The target is a HEPN domain-containing protein from the archaeon Candidatus Bathyarchaeota, and the sequence shown may be one domain of a longer protein. HEPN domains are small helical folds, many of them linked to RNA cleavage.

Target sequence: MSNDKIVIKTKHGELSLEQLAEAQHGMAHLMKEVGERYHVLYYAARALNWKLAQYQLNQVIALFRIGATLRPKFTEDLNGFIKMHFHPMSEAIRAQDFTKNMDTPSSISCSQKTHPRCTT

The binder is a nanobody, a single antibody domain that grips mainly through three loops, CDR1, CDR2 and CDR3.

Starting nanobody: QVQLVESGGGLVQPGGSLRLSCAASGFDFFDYSMYWVRQAPGKGPEWLSHMSGSGKYTKYTDSVKGRFTISRDNAKNTLYLQMNSLKPDDTAVYYCVADSLLYPDPLYWGQGTQVTVSS

This is the structural model for those sequences.
């Protein structure tokens, strides 16, 4: 007998039993993608492509946050891992050349147009 | 509710010193790289200095190296710029800028503080 019709309430909405099982396997899938992006991050850093390195690190951090959402009991551990390992990596990448990384395509990069001091 | 408030600007004679402060609130200060940027009348913005979240990494543009010192007090959520040996060319509005280390957020800017160096 399939359990697909059983709906379980969570803080993120309603899940079938099948969806709940996929959420558990989703953590393994997330960690596989983390590994792939970390591999790209490594080679980007070796090539001095700091924009790509930072982009991949941002994606890894985002995946960790999705994992914390999917497995709330691990939220503290995953956030701690981010702070212990990814925070220093981000600091090191940002430290490489602050003017060159910030100058494309203008001298000030501003993603919120409502900021009173921001000009494009 | 990210907020950055600069202070400590003013009028100073050439050769003088000023210390700028930037009080931060509404975010975990440790998670942000911080910058000082100035803009003089009729000029584009000039990125002066960077300090990483922990304070481990610092960098200065050549025009201020040896004269300006960036520092941060993470317990007080405050960024500083000690400016020594000031020159008329240092006259500008000075801004602190926050860049998230852990999120692809937009840069956050303070309102700026005026520094005027005149004989």
């Amino acid at each position: 007998m399939s359990n697909d019709k059983i709906v379980i309430k969570t803080k993120h909405g309603e899940l079938s039993l099948e969806q709940l099982a996929e959420a558990q396997h989703g953590m393994a899938h997330l960690m596989k993608e983390v590994g792939e992006r970390y591999h790209v991050l490594y080679y980007a850093a070796r090539a001095l492509n700091w924009k790509l390195a930072q982009y991949q690190l941002n994606q890894v951090i985002a995946l960790f946050r999705i994992g914390a959402t999917l497995r709330p009991k691990f939220t503290e551990d995953l956030n701690g891992f981010i702070k212990m390992h990814f925070h220093p990596m981000s600091e090191a990448i940002r430290a490489q050349d602050f003017t060159k990384n910030m100058d494309t395509p203008s001298s000030i990069s501003c993603s919120q147009k409502t900021h009173p001091r921001c000009t494009t | 509710q990210v907020q950055l408030v600069e202070s400590g600007g003013g009028l100073v004679q050439p050769g003088g010193s000023l210390r700028l402060s930037c009080a931060a609130s509404g975010f975990d200060f440790f998670d942000y790289s911080m910058y000082w940027v100035r803009q003089a009348p009729g000029k584009g913005p000039e990125w002066l200095s960077h300090m990483s979240g922990s304070g481990k990494y610092t960098k200065y543009t050549d025009s201020v190296k040896g004269r300006f010192t960036i520092s941060r007090d993470n317990a007080k959520n405050t960024l500083y710029l000690q400016m020594n040996s000031l020159k008329p060319d240092d006259t500008a509005v000075y801004y602190c800028v926050a860049d998230s280390l852990l999120y692809p957020d937009p840069l956050y800017w303070g309102q700026g503080t005026q520094v005027t160096v005149s004989s």

Residues are numbered sequentially along each chain, not by an antibody scheme. The site on the target is mostly helical. Its polar part offers positive charge at Arg65, Lys83 and Arg94 and negative charge at Glu91, with His87 and Ser90 nearby. Ala95, Phe98 and Met102 form a greasier patch. No binding was measured for anything described here: structures and effects alike are computed predictions.

## Mutant 1: His50Met, Ser100Asp, Leu101Val

In the starting nanobody, His50 in CDR2 lay against the target's Phe98. In CDR3, the backbone of Ser100 hydrogen-bonded to Arg94, while Leu101 packed against His87, Ser90, Glu91 and Arg94 and made a backbone hydrogen bond to Ser90.

Together the three changes were predicted to be helpful, and this mutant became the best design so far. The modelled nanobody shifted on the target. Met50 reached Ala95 as well as Phe98, and Val101 kept its neighbours while adding a backbone hydrogen bond to Arg94. Asp100 made only marginal contact with Arg94. A nonpolar Met probably suited the greasy patch better than His, though the three effects cannot be separated.

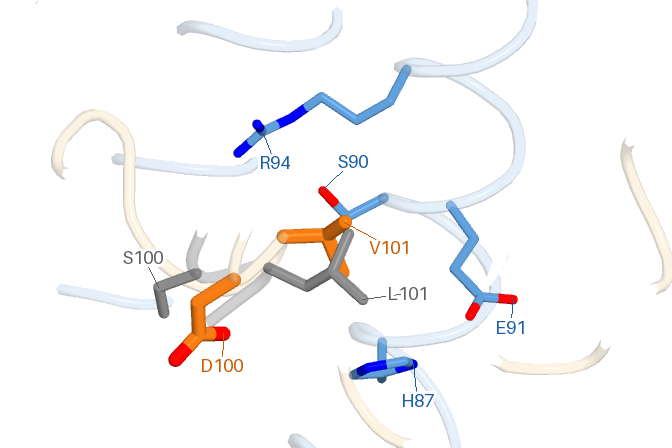
Leu101Val and Ser100Asp beside target residues His87, Ser90, Glu91 and Arg94, with the old side chains in gray, the new ones in orange and the target in blue. Each close-up shows one of several predicted models, with close polar atoms joined by dashes; the text follows the consensus of the predictions, so the two can differ.

## Mutant 2: Asp99Lys, Tyr108Val

Both positions are in CDR3. Asp99 formed a salt bridge with the target's Arg94, and Tyr108 rested on Gln112.

Predicted affinity fell sharply, so the changes were dropped. Lys99 still lay against Arg94, and also touched Met102, but now set positive charge beside positive charge. Val108 had no lasting contact. The likeliest cause is the exchange of attraction for repulsion at Arg94, with the lost Tyr108 contact as a possible contributor.

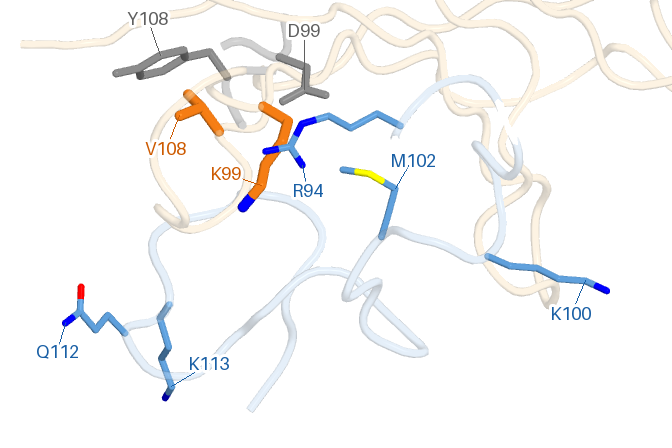
Asp99Lys and Tyr108Val near target residues Arg94, Met102 and Gln112.

## Mutant 3: Ser33Asn, Val101Tyr

Ser33, in CDR1, made only slight contact with the target's Glu91. Val101 was the CDR3 residue packed among His87, Ser90, Glu91 and Arg94, with backbone hydrogen bonds to Ser90 and Arg94.

This pair was expected to hurt binding badly, and the best design so far stayed in place. Asn33 packed against Arg94, but Tyr101 moved onto Ile82, His87 and Ser90 and lost both backbone hydrogen bonds. The neighbouring Leu102 also lost its packing on Ile82 and His87. Tyr is much larger than Val, and its bulk probably forced the modelled shift.

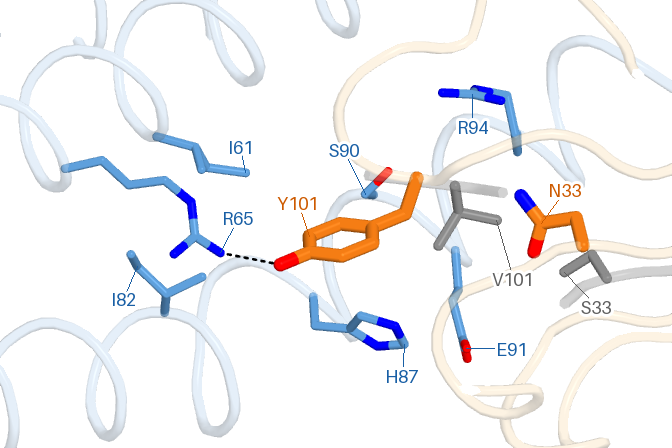
Val101Tyr and Ser33Asn near target residues His87, Ser90, Glu91 and Arg94.

## Mutant 4: Phe30Tyr, Pro106Ser

Phe30 is in CDR1 and Pro106 in CDR3. In the best design so far, neither held a steady contact with the target.

The result was a predicted gain, and both changes were carried forward. Neither Tyr30 nor Ser106 acquired a steady contact of its own, so the interface does not explain the improvement. Both new side chains are more polar than the old ones, which may suit positions outside the main contacts, but that is a tentative reading.

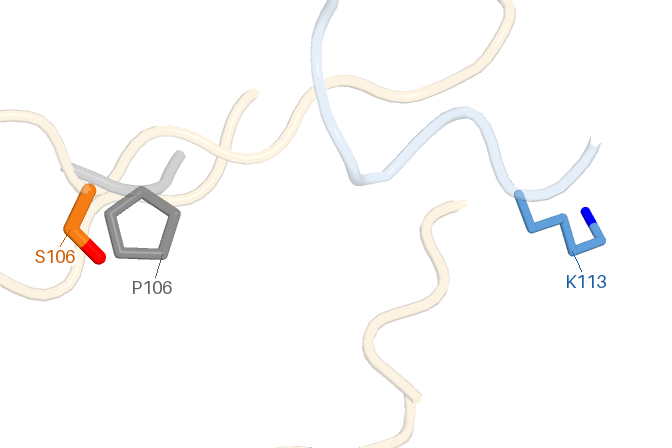
Pro106Ser, with target residue Lys113 drawn nearby.

## Mutant 5: Val101Leu, Leu102Phe

These CDR3 neighbours both touched the target. Val101 packed on His87, Ser90 and Arg94, with backbone hydrogen bonds to Ser90 and Arg94. Leu102 packed on Ile82 and His87, and its backbone hydrogen-bonded to Arg65.

The double change was predicted to diminish binding greatly and was not kept. Leu101 retained only His87, through packing and a backbone hydrogen bond. Phe102 kept its predecessor's contacts and added Asn79, yet the nanobody shifted and Tyr103 lost its hydrogen bond to Arg65. Two larger side chains in adjacent positions were probably too much for this tight stretch.

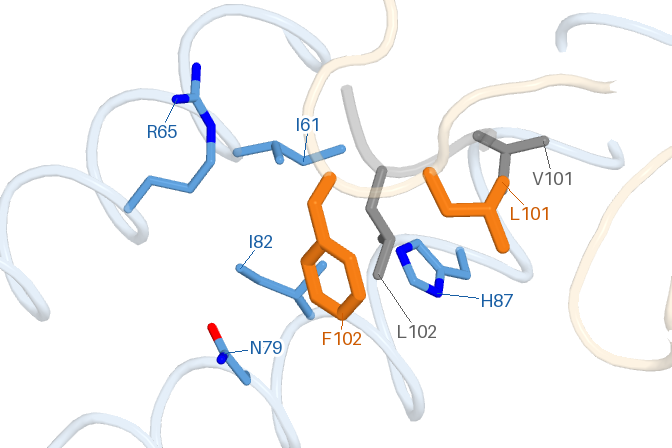
Leu102Phe and Val101Leu near target residues Arg65, Asn79, Ile82 and His87, with the old binder laid onto the new pose.

## Mutant 6: Tyr35Asp, Tyr103Glu, Tyr108Glu

Tyr35, in CDR1, packed on the target's Phe98 and Met102. In CDR3, Tyr103 packed on and hydrogen-bonded to Arg65, and its backbone hydrogen-bonded to Arg94. Tyr108 had no steady contact by this stage.

Three Tyr residues became acids, and predicted affinity dropped steeply. The best design so far was unchanged. The model gave no trustworthy placement for this mutant, so its new contacts cannot be described. A plausible contributor is Asp35, which would put a charge where Tyr had faced the nonpolar Phe98 and Met102.

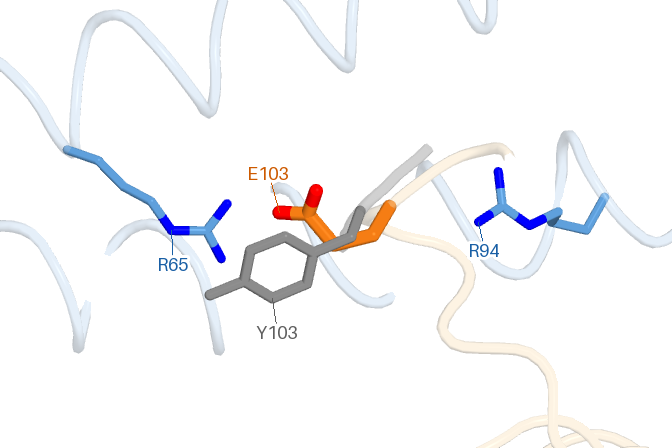
Tyr103Glu near target residues Arg65 and Arg94, with the variant laid onto the earlier design's pose.

## Mutant 7: Asp31Gln, Gly53Lys

Asp31, in CDR1, formed a salt bridge with the target's Lys83 and a backbone hydrogen bond to His87. Gly53, in CDR2, hydrogen-bonded to Glu91 through its backbone.

A large predicted loss followed, and neither change was retained. Again the modelled placement was too uncertain to read new contacts from. Gln is uncharged, so it could not replace the salt bridge to Lys83; that is a likely part of the loss, while the share due to Lys53 is unknown.

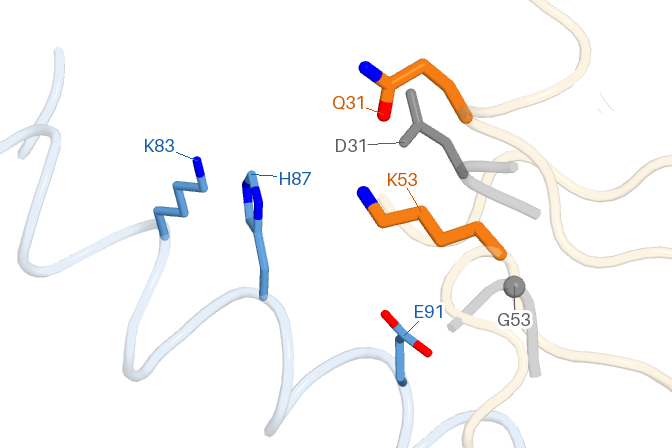
Gly53Lys and Asp31Gln near target residues Lys83, His87 and Glu91.

## Mutant 8: Ser52Thr, Asp100Asn, Tyr103Gly

Ser52, in CDR2, packed on the target's Glu91. Asp100 made a backbone hydrogen bond to Arg94, and Tyr103 combined its packing and hydrogen bond at Arg65 with a backbone hydrogen bond to Arg94.

This combination was predicted to be very harmful, leaving the best design so far as it was. Thr52 and Asn100 kept the contacts of the residues they replaced. Gly103, by contrast, was left with only faint contact with Asn58, Arg65 and Arg94. Removing the Tyr side chain is therefore the most visible damage, although the other two changes may have added to it.

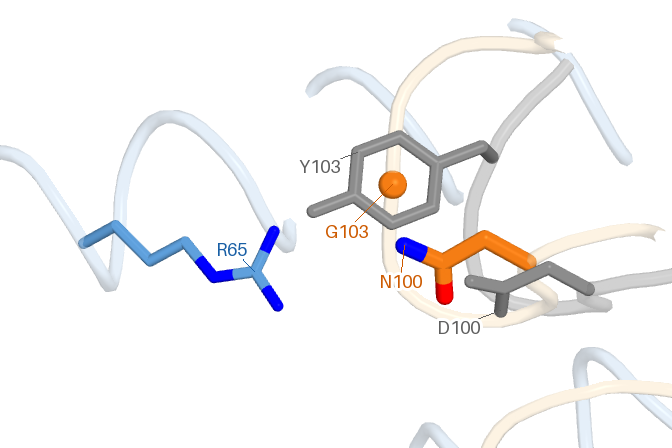
Tyr103Gly and Asp100Asn near target residue Arg65.

## Mutant 9: Tyr35Thr, Ser54Gly

Tyr35 covered the target's Phe98 and Met102 from CDR1. Ser54, in CDR2, hydrogen-bonded to Glu91 through both backbone and side chain.

Binding was predicted to weaken greatly, and the mutant was set aside. Thr35 only grazed Arg94, Gly54 had no steady contact, and the nanobody shifted, losing the salt bridge between Asp31 and Lys83. Thr is smaller than Tyr and has no aromatic ring, so it probably left the greasy patch poorly covered, while Gly had no side chain to offer Glu91.

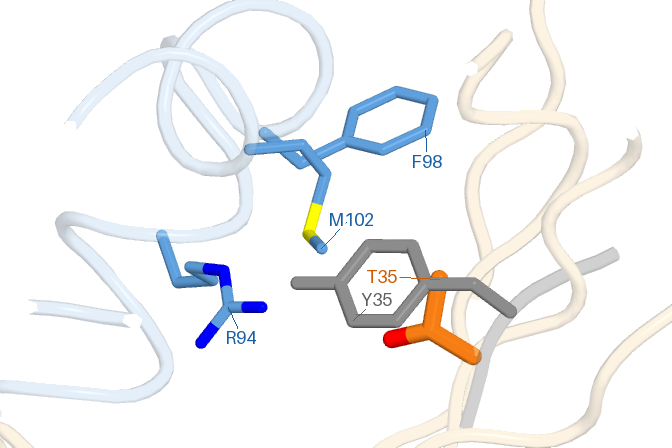
Tyr35Thr near target residues Arg94, Phe98 and Met102.

## Mutant 10: Ser54Asp, Pro104Asp, Leu107Lys

Ser54 held its hydrogen bonds to the target's Glu91. In CDR3, Pro104 packed on Asn58 and Leu107 on Met102.

The three changes were expected to hurt severely, so none was adopted. Asp104 gained a hydrogen bond to Asn58, but Asp54 sat near the like-charged Glu91 and Lys107 near the like-charged Arg94. Two likely repulsions outweighing one new hydrogen bond would fit the result.

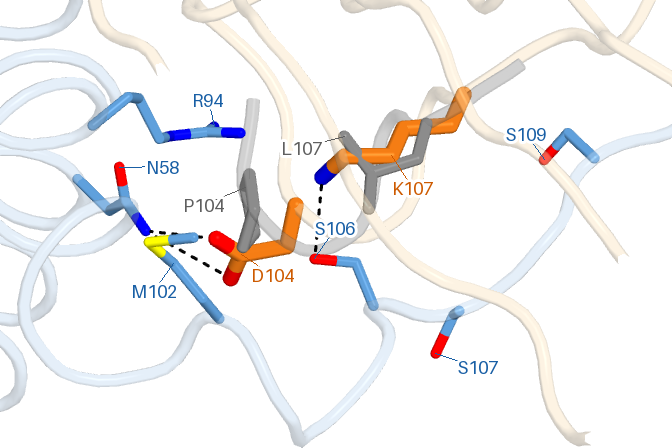
Leu107Lys and Pro104Asp near target residues Asn58, Arg94 and Met102.

## Mutant 11: Tyr103Val, Pro104Arg

Tyr103 packed on and hydrogen-bonded to the target's Arg65, with a backbone hydrogen bond to Arg94. Next to it, Pro104 packed on Asn58.

Predicted affinity fell by a wide margin, and the best design so far remained. Val103 kept the backbone hydrogen bond to Arg94 but lost everything at Arg65. Arg104 made only weak contact with Asn58 and Gln59. Val has neither the ring nor the hydroxyl of Tyr, which probably explains the empty space at Arg65; the part played by Arg104 is unclear.

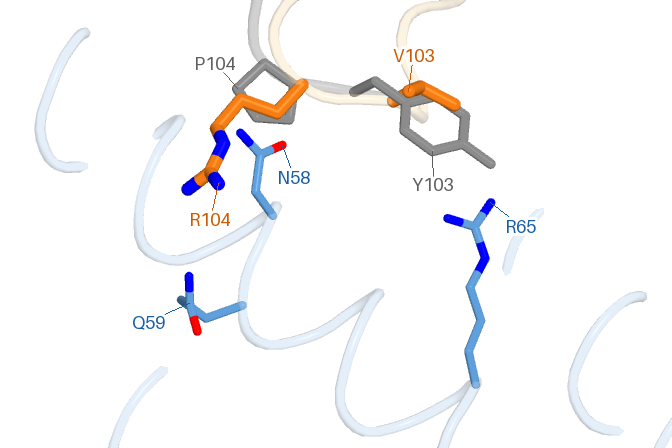
Tyr103Val and Pro104Arg near target residues Asn58, Gln59 and Arg65.

## Mutant 12: Ser52Gly, Val101Met

Ser52 packed on the target's Glu91. Val101 packed on His87, Ser90 and Arg94 and made backbone hydrogen bonds to Ser90 and Arg94.

The pair brought a large predicted loss and went no further. Gly52 hardly met Glu91. Met101 still packed on His87 and Ser90, and now on Glu91, but both backbone hydrogen bonds were gone and the nanobody had shifted. The longer Met side chain probably disturbed the close fit that Val allowed.

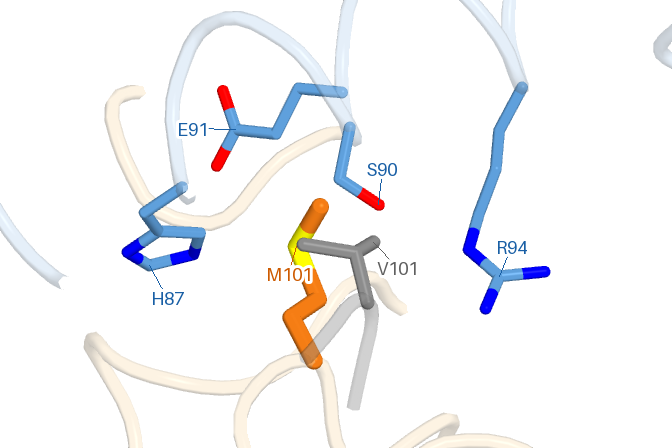
Val101Met near target residues His87, Ser90, Glu91 and Arg94.

## Mutant 13: Thr58Ile, Asp100Ser, Val101Leu

Thr58, in CDR2, had no steady contact with the target. Asp100 made its backbone hydrogen bond to Arg94, and Val101 its packing and paired backbone hydrogen bonds.

Together these changes were predicted to diminish binding strongly, and they were not carried forward. Ile58 remained without contact, Ser100 lost its link to Arg94, and Leu101 packed on His87 and Glu91 without either backbone hydrogen bond. The bulkier Leu may again have upset the loop, but the contacts cannot apportion the loss.

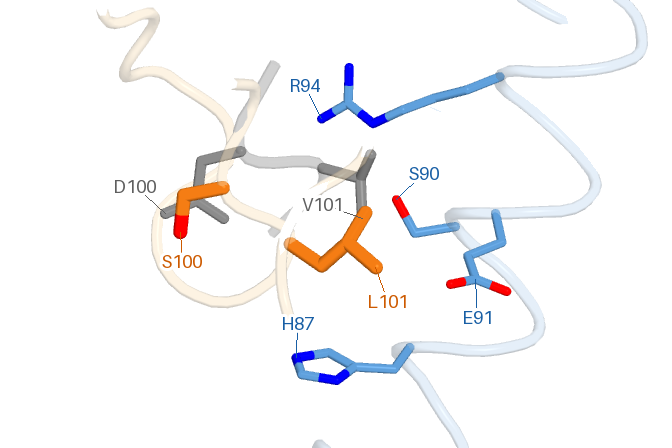
Val101Leu and Asp100Ser near target residues His87, Ser90, Glu91 and Arg94.

## Mutant 14: Met50His, Val101Leu

These changes restored two residues of the starting nanobody. Met50 had packed on the target's Ala95 and Phe98, and Val101 on His87, Ser90 and Arg94, with its two backbone hydrogen bonds.

The reversal was expected to hurt binding considerably, and the best design so far kept Met50 and Val101. No reliable placement emerged, so the new contacts are unknown. Replacing nonpolar Met with the more polar His beside Phe98 is one plausible cause.

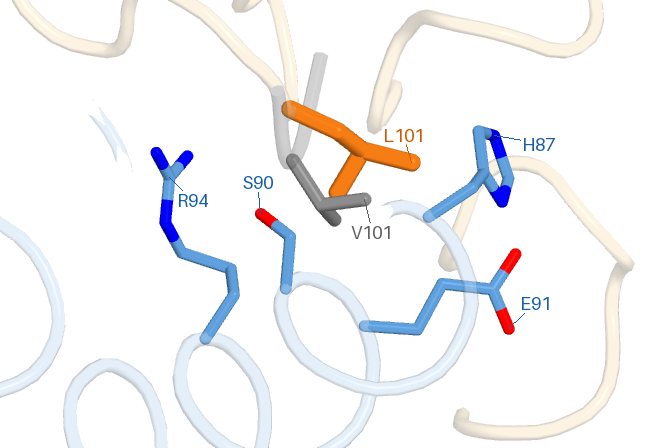
Val101Leu near target residues His87, Ser90, Glu91 and Arg94.

## Mutant 15: Asp100Ala, Tyr108Gly

Asp100 hydrogen-bonded to the target's Arg94 through its backbone. Tyr108 had no steady contact.

Even so, the two changes were predicted to be strongly harmful, and both were rejected. Ala100 kept the same backbone hydrogen bond, and Gly108 stayed without contact; Asp31 lost its backbone hydrogen bond to His87. These modest differences do not account for so large a fall. Loss of the negative charge near Arg94 may have contributed.

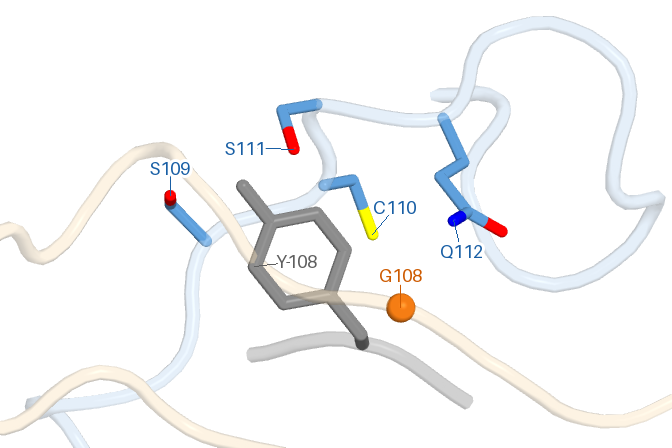
Tyr108Gly near target residues Ser109, Cys110, Ser111 and Gln112.

## Mutant 16: Asp31Tyr, Tyr57Asn, Tyr103Phe

Asp31 paired with the target's Lys83 and made a backbone hydrogen bond to His87. Tyr57, in CDR2, packed on Glu91, Ala92 and Ala95. Tyr103 packed on and hydrogen-bonded to Arg65 and reached Arg94 through its backbone.

This mutant was predicted to be harmful, and the best design so far stood. Tyr31 packed on Lys83 and His87 but had no charge for a salt bridge. Asn57 kept only Ala95, and Phe103 still packed on Arg65 without the side-chain hydrogen bond. Lost polar and packing contacts are a reasonable explanation, shared among the three positions.

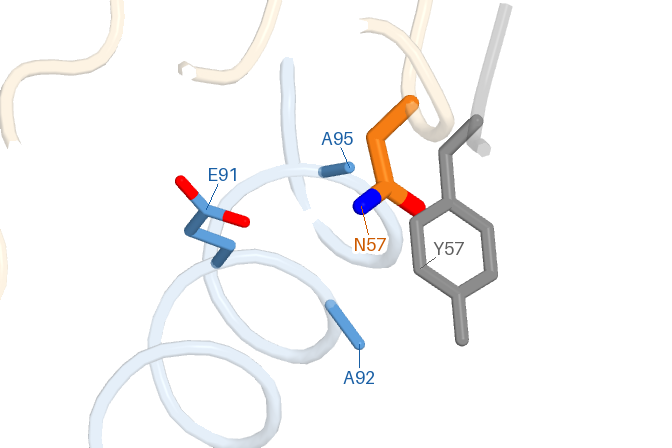
Tyr57Asn near target residues Glu91, Ala92 and Ala95.

## The best design overall

The best design was the one reached with Phe30Tyr and Pro106Ser, which also carried His50Met, Ser100Asp and Leu101Val. It was predicted to be far better than the starting nanobody, with moderate confidence in its modelled interface.

Final sequence: QVQLVESGGGLVQPGGSLRLSCAASGFDFYDYSMYWVRQAPGKGPEWLSMMSGSGKYTKYTDSVKGRFTISRDNAKNTLYLQMNSLKPDDTAVYYCVADDVLYPDSLYWGQGTQVTVSS

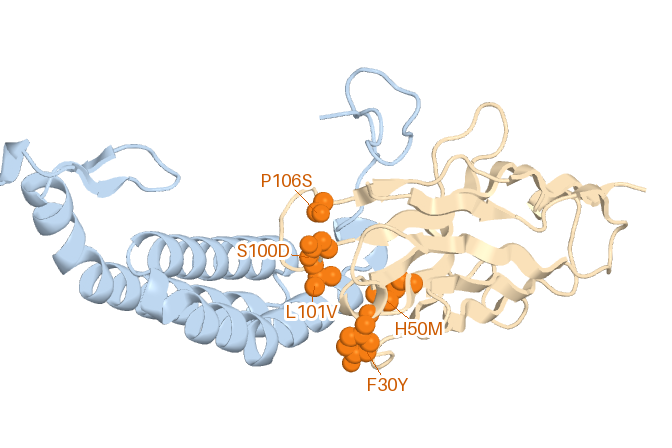
The whole final complex, with the target in pale blue, the binder in pale orange and the side chains that differ from the start as orange spheres.

## What this target wants from a binder

Every mutant combined changes, so these lessons are leanings, not isolated effects. The predictions favor negative charge facing the target's positive residues: Asp31 toward Lys83 and Asp99 toward Arg94. Asp100 also appears worth keeping, since Asn, Ser and Ala all came with losses, though its modelled contact is through the backbone.

At position 101, compact Val is favored; Tyr, Leu and Met all accompanied large predicted losses. Tyr103 appears to need both its ring and its hydroxyl at Arg65, as Phe, Val, Gly and Glu all fared worse in combination. Over Phe98 and its neighbours, the predictions favor a broad aromatic at 35 and nonpolar Met at 50. Near Glu91, small, uncharged Ser at 52 and 54 and Gly at 53 seem the safest choices, with Tyr57 packing alongside.

What to avoid is positive charge near Arg94, negative charge near Glu91, charge against the greasy patch, and extra bulk at position 101. Tyr30 and Ser106 are worth retaining, although their modelled contacts do not show why they helped.